The starting design is a 117-residue nanobody (VHH) that sits against a largely helical face of its target, a PAS fold-3 domain-containing protein from Rhizobiaceae. All structures and binding effects described here are computational predictions, not experimental measurements.

Target sequence: MDDPALSGRETMKTDDALALLAAFVGRNDCPACSPVIEVLCSLPLSGVWKSELASGLLFWSPAVFDIYGFEQAEGPINFSRGMGSYHPEDREPLFEVIDRATRDRHGFSFNLRIKPGHATDDDDGWIFIRTEARFHVNEQGLDEIYGSVGISGSDERFIRTA

Starting nanobody: QVQLVESGGGLVQAGDSLRLSCAASGRTYLIDAMGWFRQAPGKERERVASIDTLDGTTDYADSVKGRFTISRDNAKRTLYLQMNTLKPEDTAVYYCAALDFEGNLYWGQGTQVTVSS

Computed backbone of the complex, before any changes:
Amino acid sequence: MDDPALSGRETMKTDDALALLAAFVGRNDCPACSPVIEVLCSLPLSGVWKSELASGLLFWSPAVFDIYGFEQAEGPINFSRGMGSYHPEDREPLFEVIDRATRDRHGFSFNLRIKPGHATDDDDGWIFIRTEARFHVNEQGLDEIYGSVGISGSDERFIRTA
Amino acid sequence: QVQLVESGGGLVQAGDSLRLSCAASGRTYLIDAMGWFRQAPGKERERVASIDTLDGTTDYADSVKGRFTISRDNAKRTLYLQMNTLKPEDTAVYYCAALDFEGNLYWGQGTQVTVSS
């Protein structure tokens, strides 16, 4: 069974990782959270990320930059730039699940295609990535989504609500 | 799919100030840039000011530089245009515009600004 809910005992449990990510993205200067956030950001197989939907800003751990093939950067990028990496056929389904997650206040997971920005490949440079995401309302009452991402070993395209 | 609604237009005297607002809704997280345009009767629509959503870089038409200020409240999904020292030549319908990452432009319905001498 390759469902996202059943994957991965090699990493921290999904609920624990997402709880720590939520602390990271909500309280950047939390002293008790900082060492755990640093460990999560150092994991070679998974990146963590947060999206502030109202501002259009996307915050990535270093591993996410590597997965997407972007130059490392301090601070956020445009959410739209991250979406530009996705295969055109995968974009509208992705936007639809984000709309539903925001409206219905639930998470999602997917296995979809991106083309890394610094890949040497031409029209065949698509790779699958696996994402687990959760919905959160921050301390200012604004909608956020956050989660993890990794390079997927599966080419089975899917999107699921959680 | 982004919807834009302008407000704050009206009739004012030359030299007055006015602030326009543009409320954005829908998939606003796909927007790379926003701006204000204006169109006076019988004239082509012209860019007034623009702002990049990531770094906040602004650009202004020469005719409004130093008098108008564009700003954005990311948390409220609202774009502003502060118009100071208004002149009769600023009379126009003002439009909010947004550019998404695929090159699509979205427009509001416009708000009338009339500056009498």

Residues are numbered sequentially along each chain, not by an antibody scheme. In CDR1, Arg27 forms salt bridges with the target's Glu92 and Asp99 and leans on its Phe95. Tyr29 lies against target Leu53, Phe79 and Ile98 and hydrogen-bonds to Asp99. Leu30 also touches the target's Phe95, while Asp32 hydrogen-bonds to its Ser80.

In CDR2, Thr53 and Leu54 meet the target loop from Pro76 to Asn78. In CDR3, Phe101 covers a patch formed by target Ser80, Met83, Gly84, Arg91 and Phe95, and Glu102 pairs with that arginine. Framework residues Arg72, Asn74 and Arg77 reach the target's Ala54 and Ser55. Each mutant is compared with its parent, the best design up to that point.

## Mutant 1: T28I+M34L

Thr28 in CDR1 only grazes the target's Leu53 and Ala54, and Met34 has no lasting contact with the target. The pair of substitutions is predicted to improve binding, and this mutant becomes the parent.

Ile28 now rests on target Ala54, Leu34 stays out of the interface, and the backbone hydrogen bond from binder Leu54 to target Asn78 disappears. A greasier side chain plausibly suits the nonpolar surface beside position 28, although an indirect contribution from Leu34 cannot be excluded.

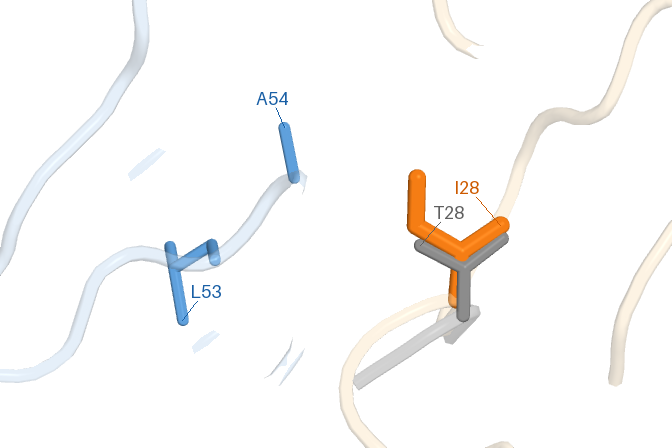
T28I beside target Leu53 and Ala54, with the old side chain in gray, the new one in orange and target residues in blue. Each close-up shows one of several predicted models, with close polar atoms joined by dashes; some don't hold up in repeat predictions, and the text doesn't count them.

## Mutant 2: Y29V+L30V

The parent's Tyr29 contacts target Leu53, Phe79 and Ile98, and its Leu30 contacts target Phe95. With valine at both positions, the modelled interaction gets much weaker.

The mutant cannot be placed reliably, so its contacts are unknown. Valine is hydrophobic but short, and probably cannot reach across the surface that the original residues cover.

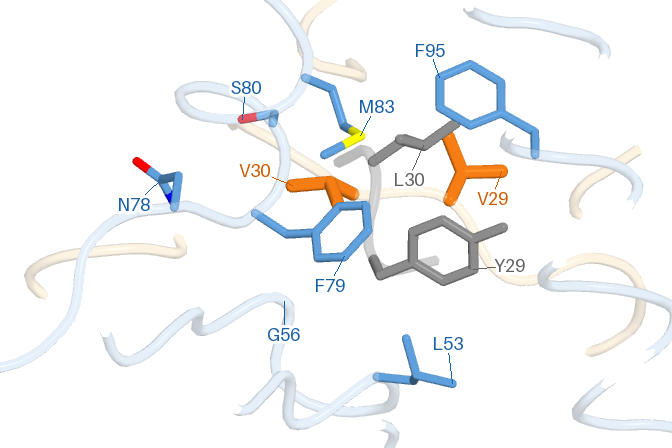
Y29V+L30V laid onto the parent's pose, near target Leu53, Phe79, Met83 and Phe95.

## Mutant 3: Y29S+F101L

These substitutions replace the aromatic rings of Tyr29, which faces target Leu53, Phe79 and Ile98, and Phe101, which lies on the patch around target Met83 and Phe95. Together they are predicted to impair binding severely.

No dependable pose emerges. A small, polar serine seems a poor match for the hydrophobic neighbors of position 29, but the effect of Leu101 cannot be read separately.

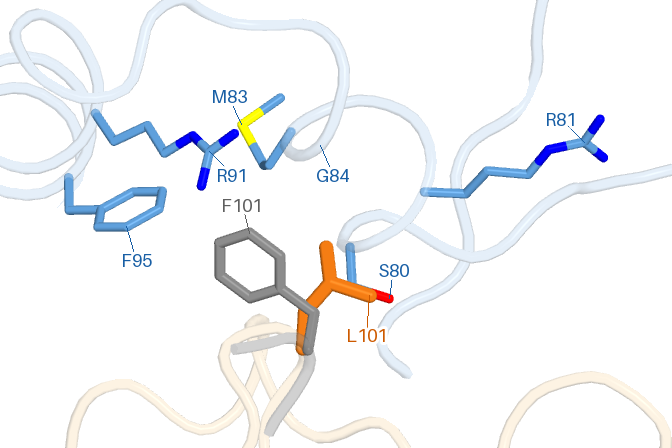
F101L laid onto the parent's pose, with target Ser80, Met83, Gly84, Arg91 and Phe95.

## Mutant 4: Y29V+D32S

Here Tyr29, seated against target Leu53, Phe79 and Ile98, changes along with Asp32, which hydrogen-bonds to target Ser80. The combination is predicted to diminish binding sharply.

The arrangement of the complex is uncertain. Both new side chains are shorter, so the mutant may give up hydrophobic packing and a polar anchor at once.

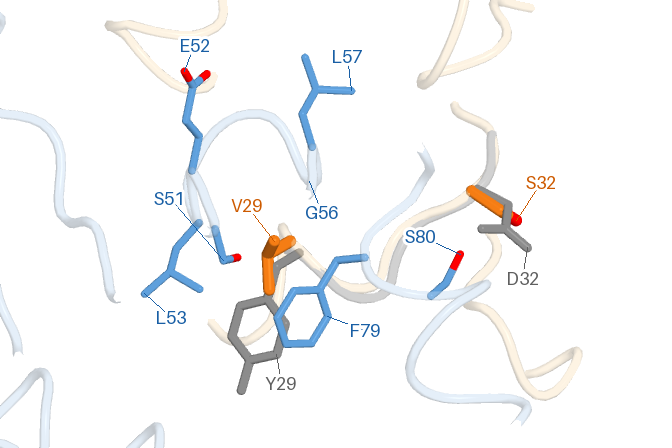
Y29V+D32S superimposed on the parent's pose, near target Leu53, Phe79 and Ser80.

## Mutant 5: Y29N+F101W

Asparagine replaces Tyr29 beside target Leu53, Phe79 and Ile98, and tryptophan replaces Phe101 on the patch between target Ser80 and Phe95. The modelled interaction becomes far weaker.

There is no trustworthy structure to inspect. Asparagine would bring a polar amide into nonpolar surroundings, and whatever the larger ring does at position 101, it does not make up the difference.

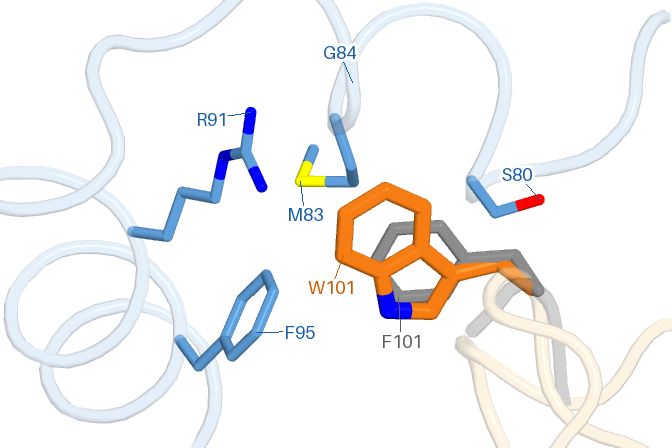
F101W among target Ser80, Met83, Gly84, Arg91 and Phe95.

## Mutant 6: R27S+Y29H+L30A

In the parent, Arg27 pairs with target Glu92 and Asp99, Tyr29 meets target Leu53, Phe79 and Ile98, and Leu30 touches target Phe95. Changing all three is predicted to impair binding greatly.

The nanobody has no well-defined position on the target. Histidine keeps a ring at position 29, but CDR1 loses a positive charge and much of its nonpolar surface, and either loss could be responsible.

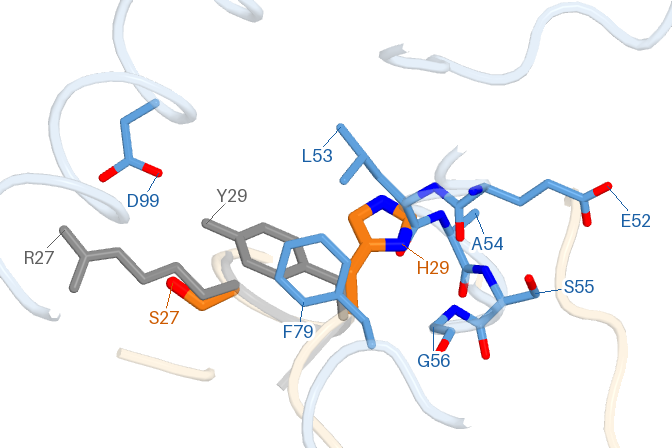
R27S and Y29H laid onto the parent's pose, near target Leu53, Ala54, Phe79 and Asp99.

## Mutant 7: I28V+Y29L

Ile28 rests on target Ala54, and Tyr29 spans target Leu53, Phe79 and Ile98. This mutant is predicted to diminish binding, though less drastically than the earlier ones at position 29.

Leu29 keeps target Leu53 and Phe79 but no longer reaches Ile98, and Val28 makes no stable contact. Elsewhere, binder Leu54 regains its backbone hydrogen bond to target Asn78 but leaves Pro76. Binder Arg77 parts from target Ala54, and Phe101 from target Arg91. Leucine appears to supply some of tyrosine's packing without its reach, and the shorter Val28 may add to the cost.

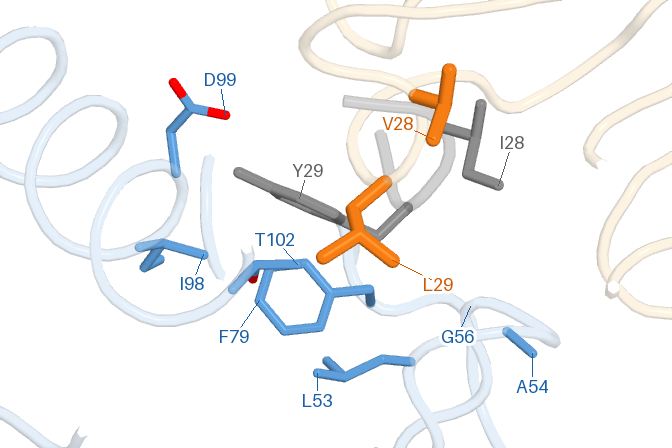
I28V+Y29L with target Leu53, Ala54, Phe79 and Ile98.

## Mutant 8: I28F+L30K

The outgoing Ile28 and Leu30 touch target Ala54 and Phe95, respectively. With phenylalanine and lysine in their places, the modelled interaction gets weaker.

Phe28 contacts both Leu53 and Ala54 of the target, and Lys30 still lies against its Phe95, while binder Phe101 loses target Arg91. These contacts alone do not explain the decline. One possibility is that lysine's charge is unwelcome beside a hydrophobic surface.

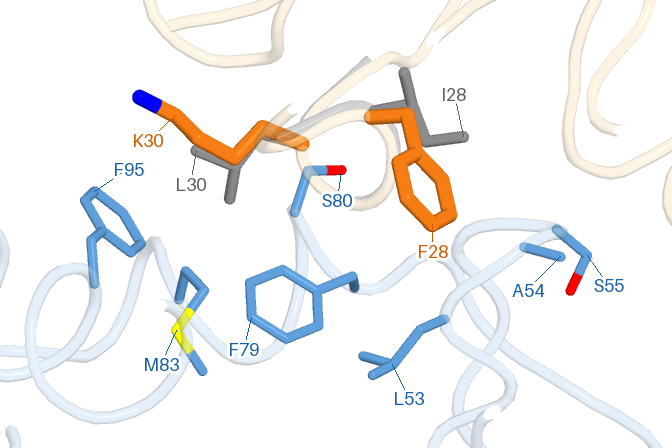
I28F+L30K with target Leu53, Ala54, Phe79 and Phe95.

## Mutant 9: Y29L+L54S+F101Y

One residue changes in each CDR: Tyr29 by target Leu53, Phe79 and Ile98, Leu54 on the target's Pro76 to Asn78 loop, and Phe101 by target Met83 and Phe95. The set is predicted to impair binding heavily.

Its pose is unresolved. Since mutant 7 stays in place with Leu29, the smaller Ser54 or the added hydroxyl of Tyr101 probably contributes to the larger loss.

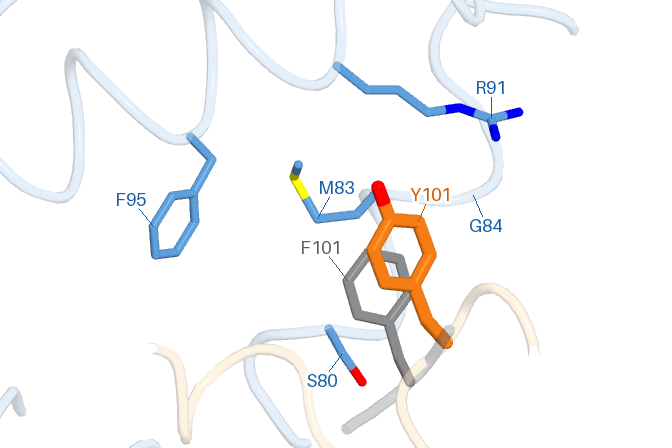
F101Y next to target Ser80, Met83, Gly84, Arg91 and Phe95.

## Mutant 10: R27Q+Y29L+T53N

Arg27 pairs with target Glu92 and Asp99, Tyr29 contacts target Leu53, Phe79 and Ile98, and Thr53 hydrogen-bonds to target Asn78. Replacing them together makes the modelled interaction much weaker.

No convincing binding mode is found. Glutamine can donate hydrogen bonds but cannot form salt bridges, which may compound the shorter reach of Leu29. The part played by Asn53 is unclear.

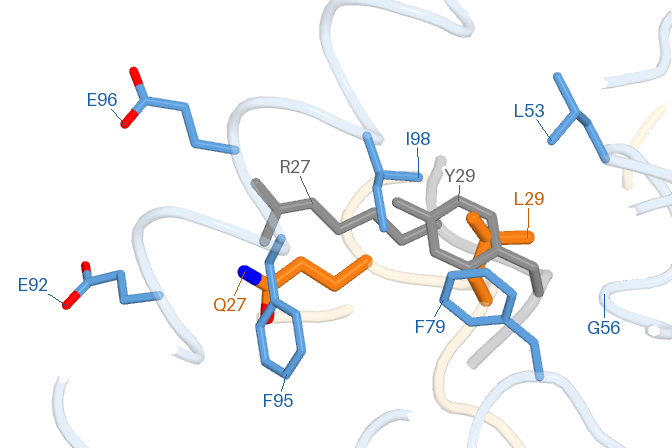
R27Q and Y29L with target Leu53, Phe79, Glu92, Phe95 and Ile98.

## Mutant 11: R27V+L54E

Valine takes over from Arg27, the partner of target Glu92 and Asp99, and glutamate from Leu54, which lies along target Pro76, Ile77 and Asn78. The result is predicted to diminish binding by a wide margin.

The placement is unreliable even with Tyr29 intact. Likely causes are the missing positive charge at position 27 and a carboxylate facing the target's nonpolar proline and isoleucine.

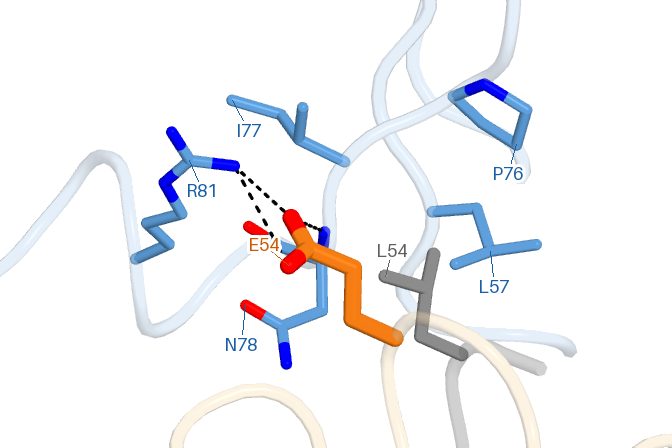
L54E beside target Pro76, Ile77 and Asn78.

## Mutant 12: F101S+G103D

Phe101 covers target Ser80, Met83, Gly84, Arg91 and Phe95, whereas Gly103 has no persistent target contact. This pair is predicted to boost binding, and the mutant becomes the new parent.

Ser101 only brushes target Ser80, and Asp103 does not engage the target. Binder Glu102 also loses its salt bridge to target Arg91, and binder Arg77 leaves target Ala54. The contacts do not account for the gain. Replacing a flexible glycine might steady CDR3, but that is conjecture. Evidently the predicted complex can hold without a ring at position 101.

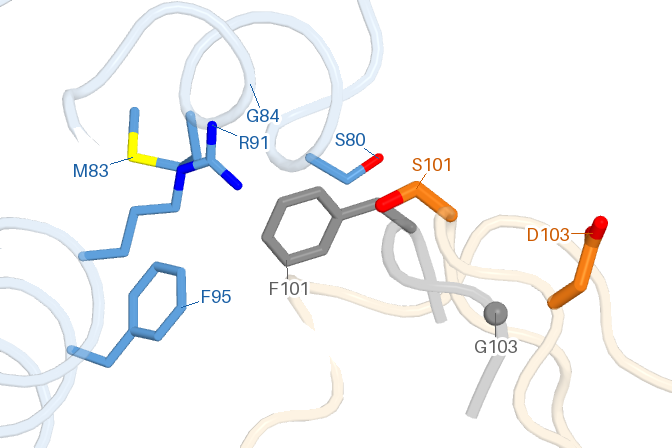
F101S+G103D, with target Ser80, Met83, Gly84, Arg91 and Phe95.

## Mutant 13: L30I+D32S

In the current parent, Leu30 touches target Phe79 and Phe95, and Asp32 hydrogen-bonds to target Ser80. The two substitutions are predicted to impair binding strongly.

Ile30 keeps target Phe95 but loses Phe79, and Ser32 merely skims target Asn78, with no bond to Ser80. Binder Tyr29 gains a contact with target Phe95, which does not compensate. Leucine's shape, aspartate's hydrogen bond or both seem to matter, perhaps more so without Phe101 nearby.

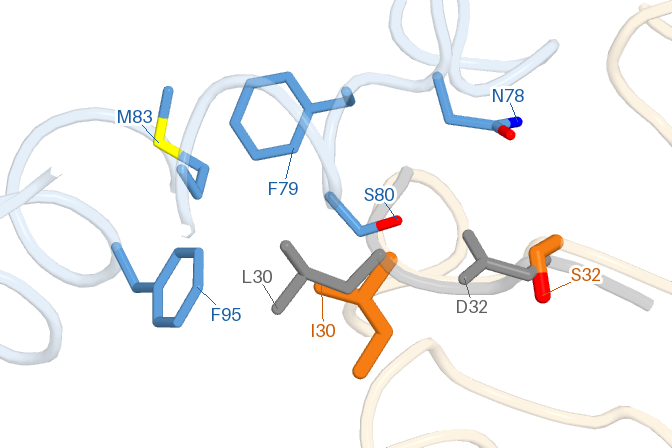
L30I+D32S with target Asn78, Phe79, Ser80 and Phe95.

## Mutant 14: T57S+D100A+S101F

Neither Thr57 in CDR2 nor Asp100 in CDR3 holds a contact with the target, and Ser101 only grazes target Ser80. The modelled interaction gets stronger, so all three substitutions pass into the parent.

The restored Phe101 again covers target Ser80, Met83, Gly84, Arg91 and Phe95, and binder Glu102 recovers its salt bridge to Arg91. Ser57 and Ala100 stay clear of the target. At target Asp99, binder Tyr29 loses a hydrogen bond, and binder Arg27 loses some packing but keeps its salt bridge. Refilling the patch is a plausible source of the gain, but given mutant 12, the ring's value may depend on neighbors such as Ala100 and Asp103.

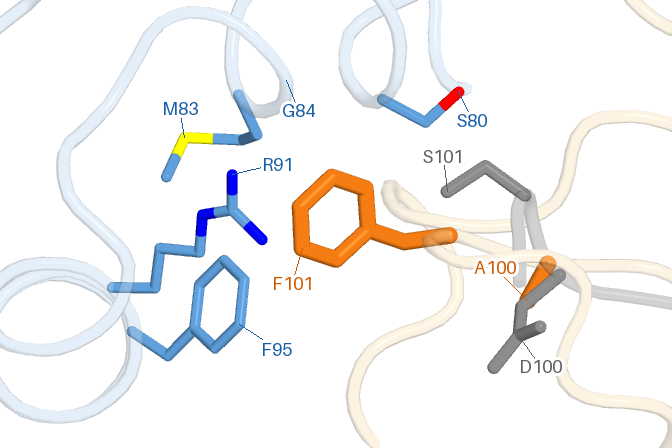
D100A and S101F, with target Ser80, Met83, Gly84, Arg91 and Phe95.

## Mutant 15: R27N+F101Y

Arg27 bridges target Glu92 and Asp99 and leans on Phe95, while Phe101 fills the patch around target Met83. Exchanging both is predicted to diminish binding substantially.

Asn27 offers only a hydrogen bond to target Asp99. Tyr101 still meets target Ser80, Met83 and Phe95 and hydrogen-bonds to Arg91, but loses Gly84. The new hydrogen bonds are probably a poor trade for arginine's salt bridges, though the tyrosine may carry its own cost.

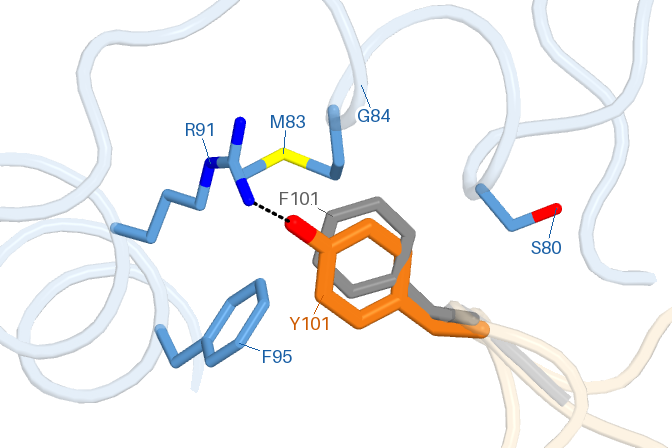
F101Y with target Ser80, Met83, Gly84, Arg91 and Phe95.

## Mutant 16: R27M+I28V+F101H

This mutant alters Arg27 at target Glu92 and Asp99, Ile28 at target Ala54, and Phe101 on the patch around target Met83. The modelled interaction is far weaker than the parent's.

Met27 lies against target Asp99 with no charge to pair with it, Val28 hardly reaches target Leu53 and Ala54, and His101 keeps only target Ser80 and Phe95. A long side chain alone seems insufficient at position 27, although thinner packing at the other two sites may share the blame.

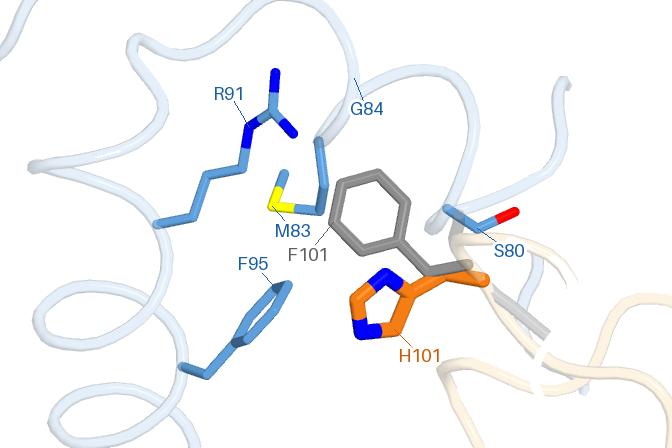
F101H amid target Ser80, Met83, Gly84, Arg91 and Phe95.

## What the target wants

The best design is mutant 14, which differs from the start by T28I+M34L+T57S+D100A+G103D. It is predicted to bind far better than the starting nanobody, with a confidently modelled interface.

Final nanobody: QVQLVESGGGLVQAGDSLRLSCAASGRIYLIDALGWFRQAPGKERERVASIDTLDGSTDYADSVKGRFTISRDNAKRTLYLQMNTLKPEDTAVYYCAALAFEDNLYWGQGTQVTVSS

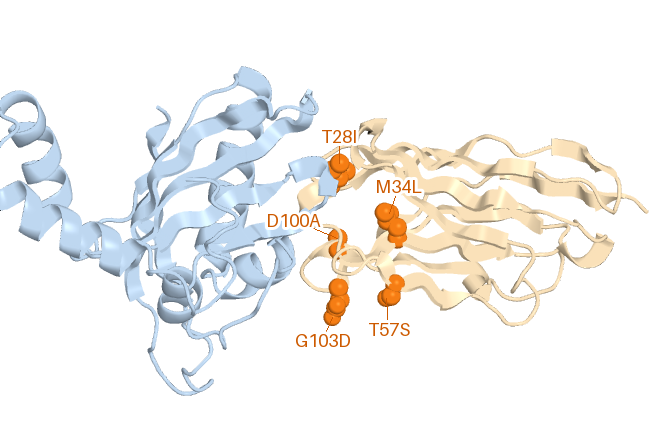
The whole final complex, with the target in pale blue, the nanobody in pale orange and the side chains that differ from the start as orange spheres.

No substitution was tested alone, so these preferences are inferred from combinations. The predictions favor a CDR1 that matches both the charged and the hydrophobic parts of this surface. That means arginine at position 27 for target Glu92 and Asp99, and a large aromatic tyrosine at 29 reaching target Leu53, Phe79 and Ile98. It also means leucine at 30 against target Phe79 and Phe95, and aspartate at 32 for target Ser80. Every mutant that changes one of these four is predicted to bind less well.

Around that core, the predictions favor isoleucine at position 28 against target Ala54 and leucine at 54 against target Pro76 and Ile77. The best design has Phe101 over the target's Met83 patch and Glu102 paired with its Arg91, though mutant 12 shows that those contacts are not indispensable in the model. Most of the retained substitutions make no steady target contact, so the surrounding positions are worth varying.

The changes to avoid, on these predictions, are neutral residues at position 27, smaller or more polar ones at 29 and 54, and shortened, reshaped or charged replacements for Leu30, along with giving up Asp32.